A phenylalanine flanked by two tyrosines marked the binding site on the target, ADP-heptose:LPS heptosyltransferase from Flavobacteriaceae. Binding effects and structures described here were predicted computationally and are not experimental observations.

Target sequence: MVSGENFQQLKTTHQRYADVFNKLGYNLDLSNPTFPERAVLSTEMQVFLGHNFKKIIGIAPFAAHAGKMYPLNLMKQVIEALSKDYQIVLFGGGKQEIEALTAIENSFDNVVNAAGKLNLNEELDLISNLDGMLAMDSGNAHMAAMMGVKTITIWGVTHPFAGFAPFNQPNDYALVANKDEFPEIPTSIFGNKYPENYKEAAGSITPETVVRKVTEVF

Starting 69-residue minibinder: MDPFDRLFRILRRLAKHKDPEVRERIYKSVEAVFIILAENSDDPDDGETYDEKIFALMPVLSQLVNKLD

Co-folded model of the target and the binder:
């Protein structure tokens, strides 16, 4: 149950699914996970790693619903600040997202857009080479977590305690909207229902807060 | 890539495992995948997408494969 007065972690969706497998005779123990080793990238893919031996981070700024997204103008401030010290790889999908990410790629040094350029295996291989992933409540967060990559998430109208936080990440890697300003969060499990004034709730997390967390963790 | 394509490709990789005992357990796991994908949201007012189920299922399947290797 996630409520304003008894705000506690629900059983994770990962554990709920492991329970199904375990009823079928498996013995999955998610408390001691294993992860694949960092993949060796093809020469063609090494462009995404940069050439300055900087730490490499992924940023996935999109989510399925607007209430789950950090405002893009604020994300651009985060990217500008981080591009000074990191190689940044942008993730996303679909024509509109690819176009927006290409514009960001063109606006800042040390930013490369991977969106639309990789199949799943290549994307997982690239993710395995990241020092960290900054993402929304979205698929890219889960893909990074699956690969054992440190994953910082930005949360709007959904909340990680509802059970969909990325696998095996410390709770303090989740940046959540200001509960004093937005006390009804989470408004839904999947972010598809929210009051109109909650649409940009994730924007209550300042770009400075995001940058500070990234530099502390990655 | 479409989340269903991602799940399907992961299942295909698992089904090609060299150990026949692992392959048999993976075939039995298709039932678990189907049960999970067919499960509706606990909140009837919330939309539930297969995308979120698939994303949460991927690391669980990965742990299964890693444990069986």
């Amino acid at each position: 149950m996630v409520s304003g007065e008894n705000f506690q972690q629900l059983k994770t969706t990962h554990q709920r699914y492991a329970d199904v497998f375990n009823k079928l005779g498996y013995n999955l123990d998610l408390s001691n996970p294993t992860f694949p080793e960092r993949a060796v990238l093809s020469t063609e893919m090494q462009v995404f790693l940069g050439h300055n031996f900087k730490k490499i981070i992924g940023i996935a700024p999109f989510a399925a619903h607007a209430g789950k997204m950090y405002p893009l103008n604020l994300m651009k401030q985060v990217i500008e600040a981080l591009s000074k010290d990191y190689q940044i790889v942008l993730f996303g999908g679909g024509k509109q997202e690819i176009e927006a990410l290409t514009a960001i790629e063109n606006s800042f040094d040390n930013v490369v857009n991977a969106a639309g350029k990789l199949n799943l295996n290549e994307e997982l291989d690239l993710i395995s080479n990241l020092d960290g992933m900054l993402a929304m409540d979205s698929g890219n967060a889960h893909m990074a977590a699956m690969m054992g990559v440190k994953t910082i998430t930005i949360w709007g109208v959904t909340h990680p305690f509802a059970g969909f936080a990325p696998f095996n990440q410390p709770n303090d890697y989740a940046l959540v909207a200001n509960k004093d300003e937005f006390p009804e969060i989470p408004t839904s499990i999947f972010g598809n229902k929210y009051p109109e004034n909650y649409k940009e709730a994730a924007g209550s997390i300042t770009p400075e807060t995001v940058v500070r967390k990234v530099t502390e963790v990655f | 890539m479409d989340p269903f394509d991602r799940l399907f490709r992961i299942l295909r990789r698992l089904a090609k495992h060299k150990d026949p005992e692992v392959r048999e357990r993976i075939y039995k796991s298709v039932e678990a995948v189907f049960i999970i994908l067919a499960e509706n949201s606990d909140d009837p007012d919330d939309g539930e997408t297969y995308d979120e189920k698939i994303f949460a299922l991927m690391p669980v399947l990965s742990q299964l494969v890693n444990k069986l290797d």

Binder helices 2 and 3 lay against that phenylalanine, target F21, and its neighbours Y17 and Y26. Each variant was built on and compared with the baseline, the best design up to that point. All changes were in the binder.

F55->N + M58->L, both in helix 3, gave much higher predicted affinity and became the baseline. F55 had packed against target S138, G139 and H142, whereas asparagine kept only H142. Position 58 grazed M146 before and after. A small polar residue may have suited this partly polar patch, although neither change was tested alone.

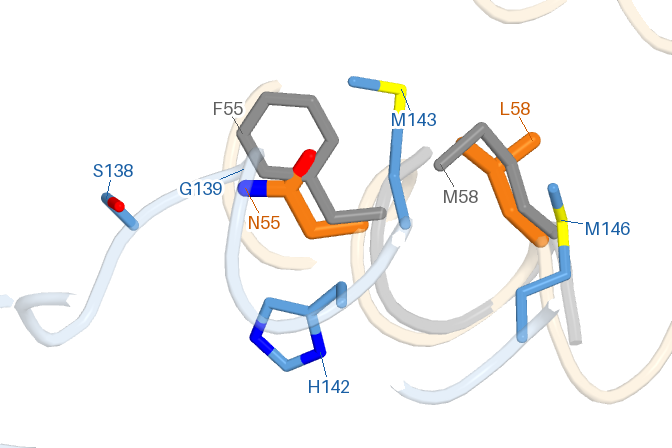
F55->N + M58->L near target S138, G139, H142 and M146, with old side chains gray, new ones orange and target residues blue. Each close-up shows one of several predicted models, with close polar atoms joined by dashes; only those that persist from model to model count as bonds in the text.

With E48->D + L57->F in helix 3, predicted affinity was far lower. Aspartate lost the glutamate's faint contacts with target H65, F190 and N192. Phenylalanine met Y17 and F21 as leucine had, but binder V60 lost A18 and L61 lost F21, suggesting that the ring displaced its neighbours.

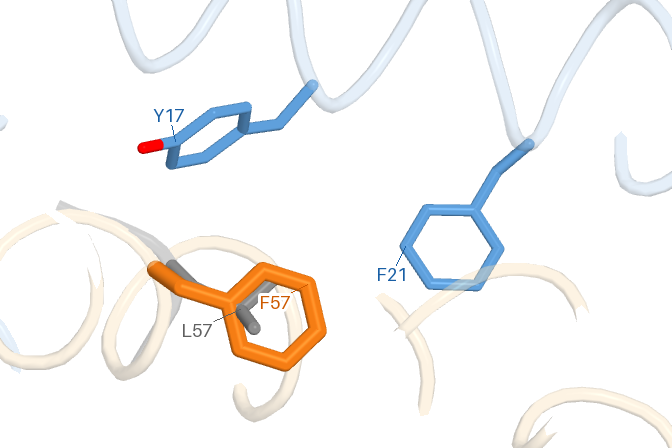
L57->F beside target Y17 and F21.

I36->M (helix 2) + V60->Y (helix 3) left predicted affinity much lower, with no reliable bound arrangement. I36 had rested on target Y17, V20 and F21, and V60 among H14, Y17, A18 and F21. Tyrosine was plausibly too large for that recess.

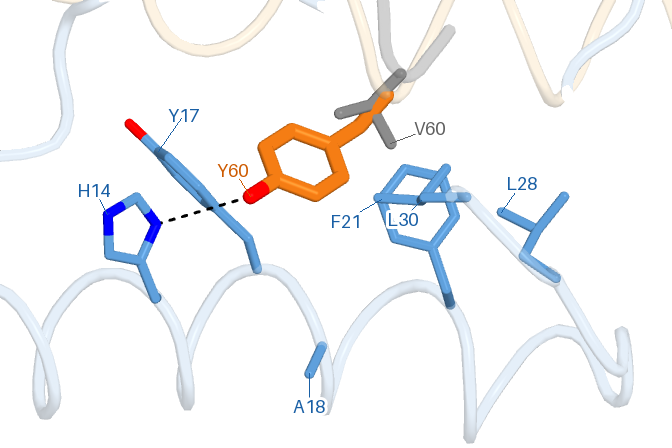
V60->Y among target H14, Y17, A18 and F21.

R9->F (helix 1) + V60->H also produced far lower predicted affinity, and the binder could not be placed with confidence. R9 had leaned on target L120. Histidine, like tyrosine, may have crowded the space that valine filled.

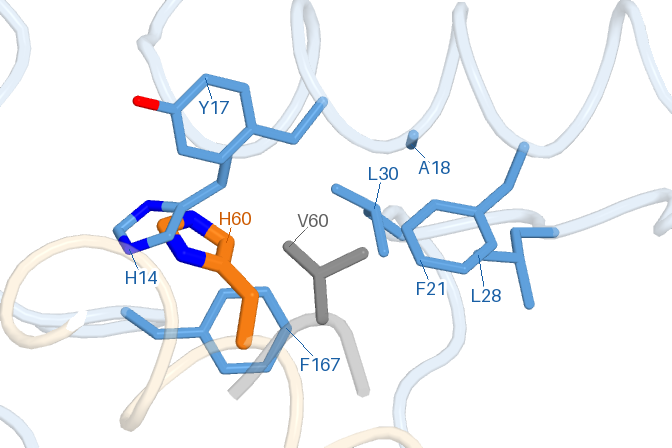
V60->H, overlaid on the earlier pose, near target H14, Y17 and F21.

For R25->I (helix 2) + E48->Y, predicted affinity was much lower. Isoleucine preserved the packing and backbone hydrogen bond with target Y26, and tyrosine reached F164 and F190. However, binder T49 lost F190, and R13 lost both L124 and its salt bridge to D125, which may have outweighed the new aromatic packing.

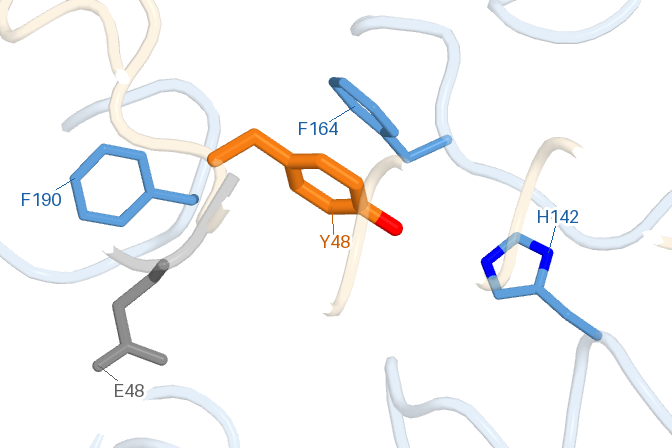
E48->Y by target F164 and F190, with the old binder overlaid on the new pose.

R9->E + Q63->W (helix 3) made predicted affinity far lower and left the pose uncertain. Q63 had packed on target P33 and F167 while hydrogen bonding to the T34 backbone, a fit that bulky tryptophan probably could not reproduce. Reversing the charge beside L120 may also have contributed.

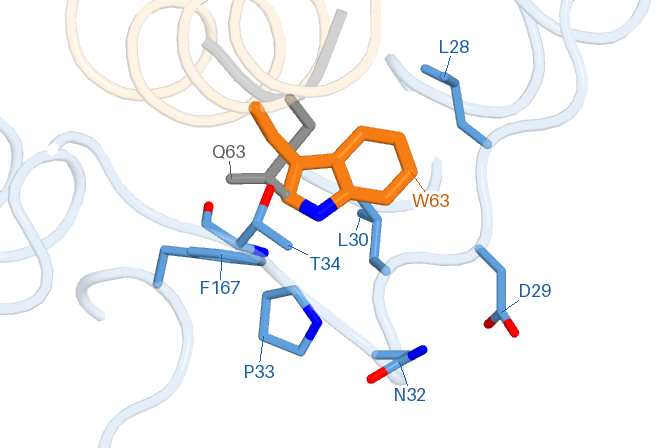
Q63->W near target P33, T34 and F167.

After E48->G + P59->Q in helix 3, predicted affinity was considerably lower. Glycine only brushed target F190. Glutamine kept the proline's contacts with M146 and F167 and added H14, but binder A56 lost F164. The compact proline ring may have seated the helix better.

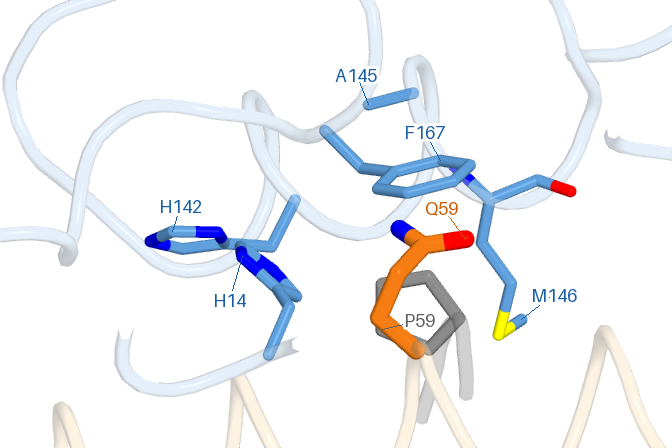
P59->Q beside target H14, M146 and F167.

R13->Q (helix 1) + K67->R (helix 3) yielded much lower predicted affinity. R13 had hydrogen bonded to target N121, packed on L124 and paired with D125, whereas glutamine merely grazed N121. Position 67 exchanged a faint L28 contact for hydrogen bonds to the D29 and N32 backbone, apparently too little compensation.

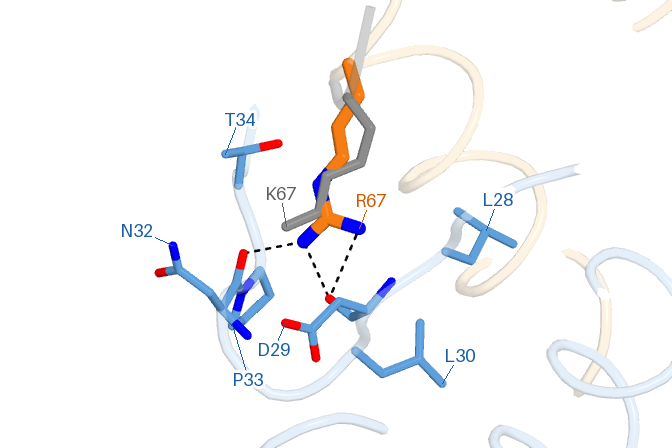
K67->R along target L28, D29 and N32.

With I10->Y (helix 1) + P59->D, predicted affinity was again far lower. Position 10 kept target M146 but lost L120. Aspartate hydrogen bonded to H14 and H142 and retained F167, but gave up M146. Binder A56 again lost F164, and E52 approached the like-charged D137. Placing a charge against nonpolar surface may have cost more than the new bonds returned.

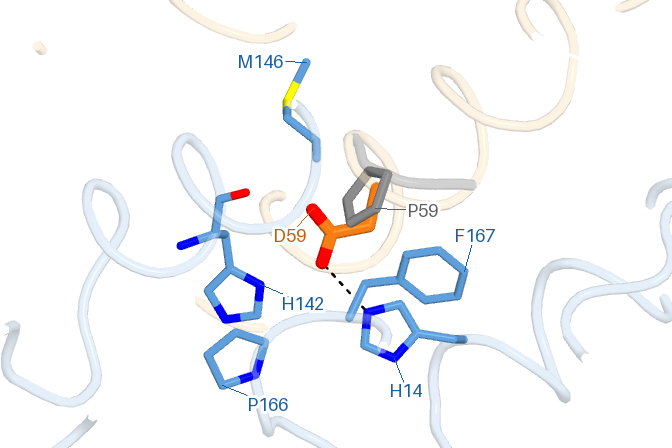
P59->D among target H14, H142, M146 and F167.

A32->G (helix 2) + N55->E resulted in much lower predicted affinity. Glycine lost the alanine's packing on target F21 and may have loosened the helix. Glutamate kept H142 and added a hydrogen bond to the G139 backbone, although its charge may have been unfavourable near D137.

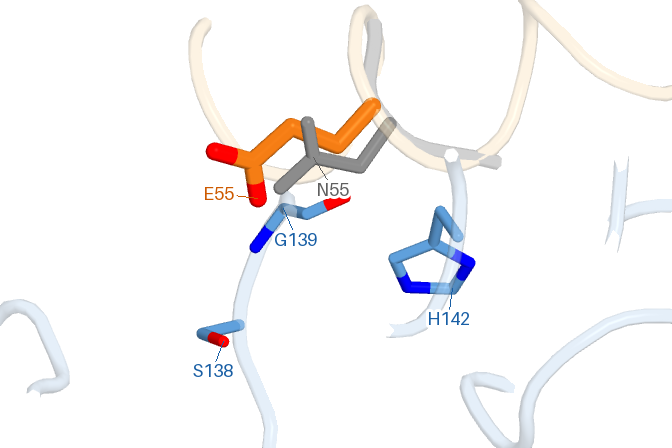
N55->E beside target S138, G139 and H142.

I35->V (helix 2) + P59->V likewise gave far lower predicted affinity. The shorter residue at 35 no longer reached target V20. V59 packed on H14, M146 and F167, yet binder L64 lost F21 and A56 lost F164, as it had with the other proline replacements. Nonpolar character alone seemed insufficient at 59.

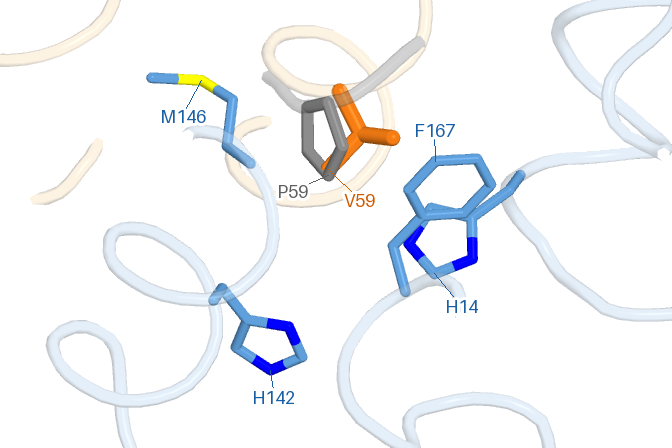
P59->V near target H14, M146 and F167.

For R13->Y + L64->F (helix 3), predicted affinity was higher, and both changes entered the baseline. Tyrosine replaced the salt bridge to target D125 with a hydrogen bond and packed across N121, L124, D125 and M147. A ring with a polar tip plausibly suited this mixed surface. F64 kept the leucine's partners, F21, Y26 and L28, and binder I36 gained L24. The benefit could not be assigned to either change alone.

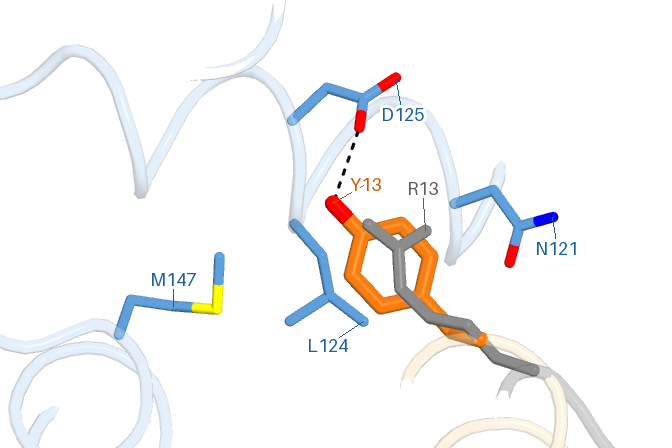
R13->Y against target N121, L124, D125 and M147.

L14->K (helix 1) + Q63->R left predicted affinity far lower and no dependable pose. Binder L14 had packed on target M146, and Q63 on L30, P33 and F167. Both changes brought positive charge to largely nonpolar surfaces, a likely penalty.

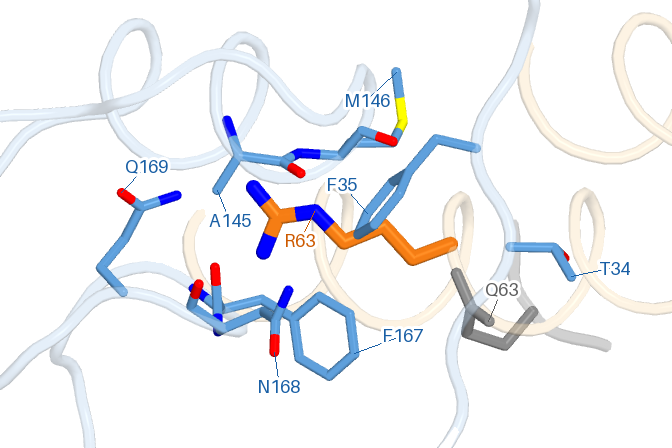
Q63->R, overlaid on the earlier pose, near target T34, M146 and F167.

L58->F + F64->E produced much lower predicted affinity, without a well-defined complex. L58 had only skimmed target M143 and M146, so room for a ring was uncertain. Glutamate probably mismatched the hydrophobic patch of F21, Y26 and L28 that F64 had covered.

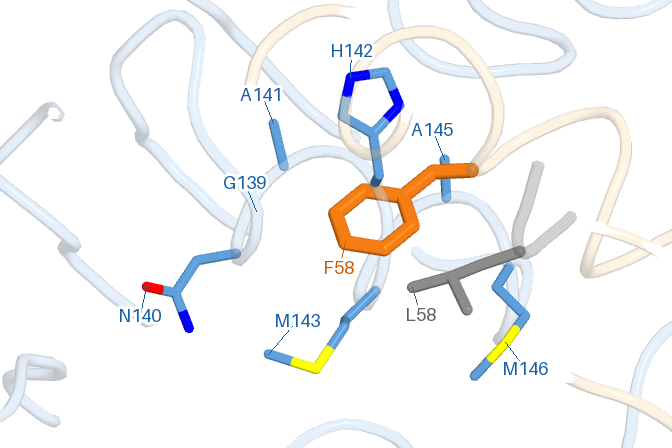
L58->F, overlaid on the earlier pose, by target H142, M143 and M146.

With K16->H (after helix 1) + Q63->R, predicted affinity was far lower and the placement unresolved. K16 had made only slight contact with target D125, so suspicion fell mainly on the recurring loss of Q63, with its packing and hydrogen bond to T34.

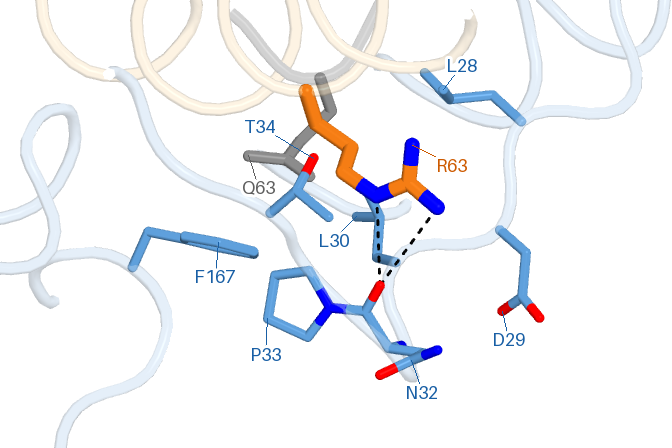
Q63->R beside target L30, P33, T34 and F167.

Y13->L + V60->Y gave much lower predicted affinity and no trustworthy pose. Leucine lacked the hydroxyl needed to bond to target D125. A ring at 60 had now accompanied loss of the pose in several pairings, supporting a size limit beside Y17 and F21.

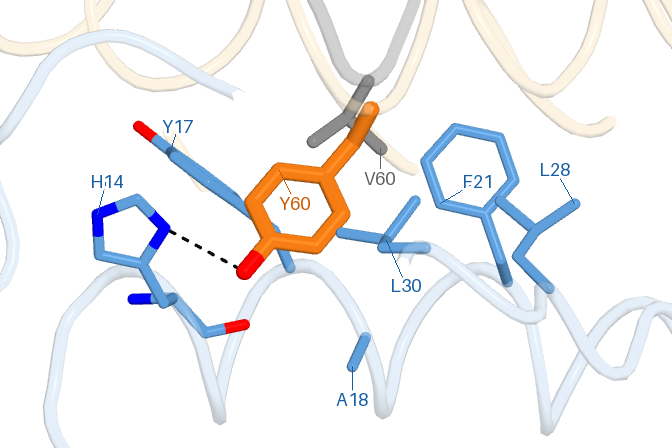
V60->Y against target H14, Y17, A18 and F21.

After V33->A (helix 2) + A56->G (helix 3), predicted affinity was essentially unchanged, and the baseline was retained. Position 33 lost target V20 but kept F21. A56 had packed on T13 and F164 with a backbone hydrogen bond to H14, whereas glycine only grazed the site. Binder A32 gained L24, but the contacts did not clearly explain the tolerance.

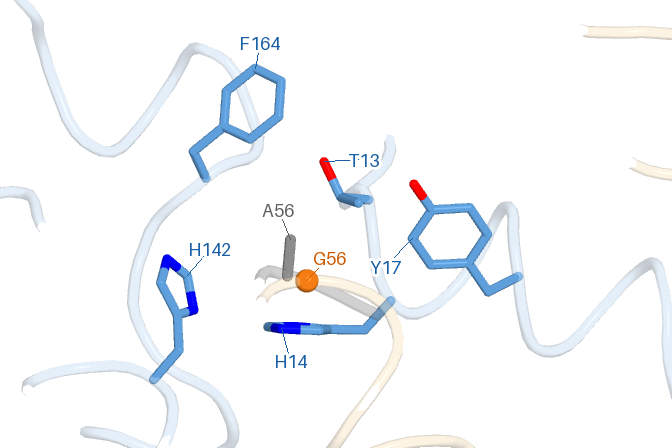
A56->G near target T13, H14 and F164.

L37->I (helix 2) + N66->R (helix 3) gave higher predicted affinity and was carried forward. Position 37 stayed on target Y17. N66 had hydrogen bonded to T34; arginine kept that bond, added bonds to the T34 and F35 backbone, and packed along T34, F35 and P36. Its reach and hydrogen-bond donors probably suited this loop, although the change was not isolated.

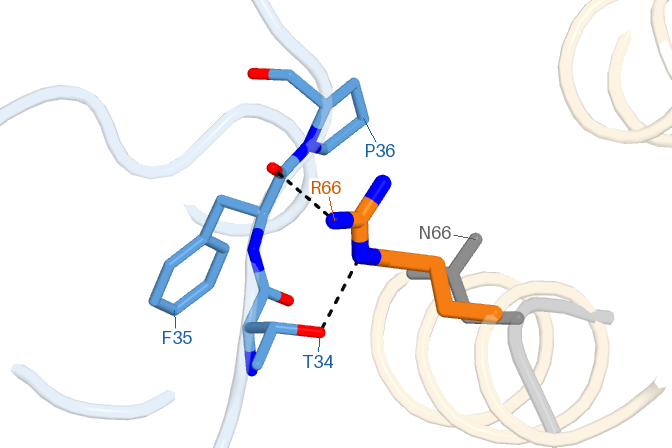
N66->R along target T34, F35 and P36.

This variant was the best overall, with a confidently modelled interface and much higher predicted affinity than the start. It carried R13->Y, L37->I, F55->N, M58->L, L64->F and N66->R.

Final sequence: MDPFDRLFRILRYLAKHKDPEVRERIYKSVEAVFIIIAENSDDPDDGETYDEKINALLPVLSQFVRKLD

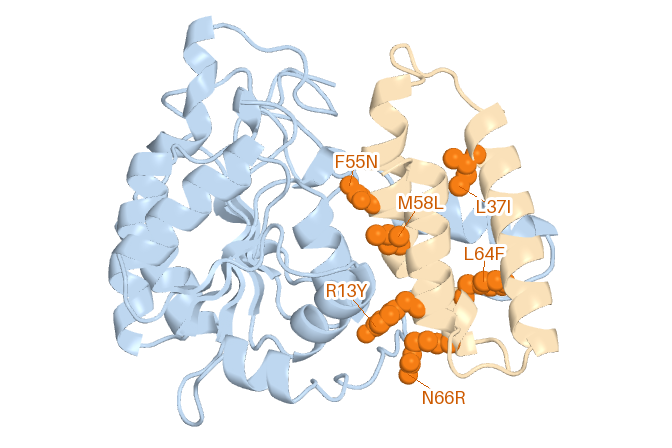
The final complex, with the target pale blue, the binder pale orange and side chains differing from the start as orange spheres.

The predictions favoured a close-fitting nonpolar core over target Y17, F21 and Y26, with valine at binder position 60, leucine at 57, phenylalanine at 64 and aliphatic support from helix 2. Beside target M146 and F167, they favoured proline at 59 and nonpolar residues at 10 and 14. The rim appeared to suit side chains that both packed and hydrogen bonded: tyrosine at 13 for D125, and glutamine at 63 and arginine at 66 for the T34 loop. Asparagine was preferred at 55.

Since changes came in pairs, individual preferences remained inferences. The predictions argued against rings at 57 or 60, replacing P59 or Q63, and adding charge over hydrophobic patches. Extra hydrogen bonds were not enough where existing packing was lost.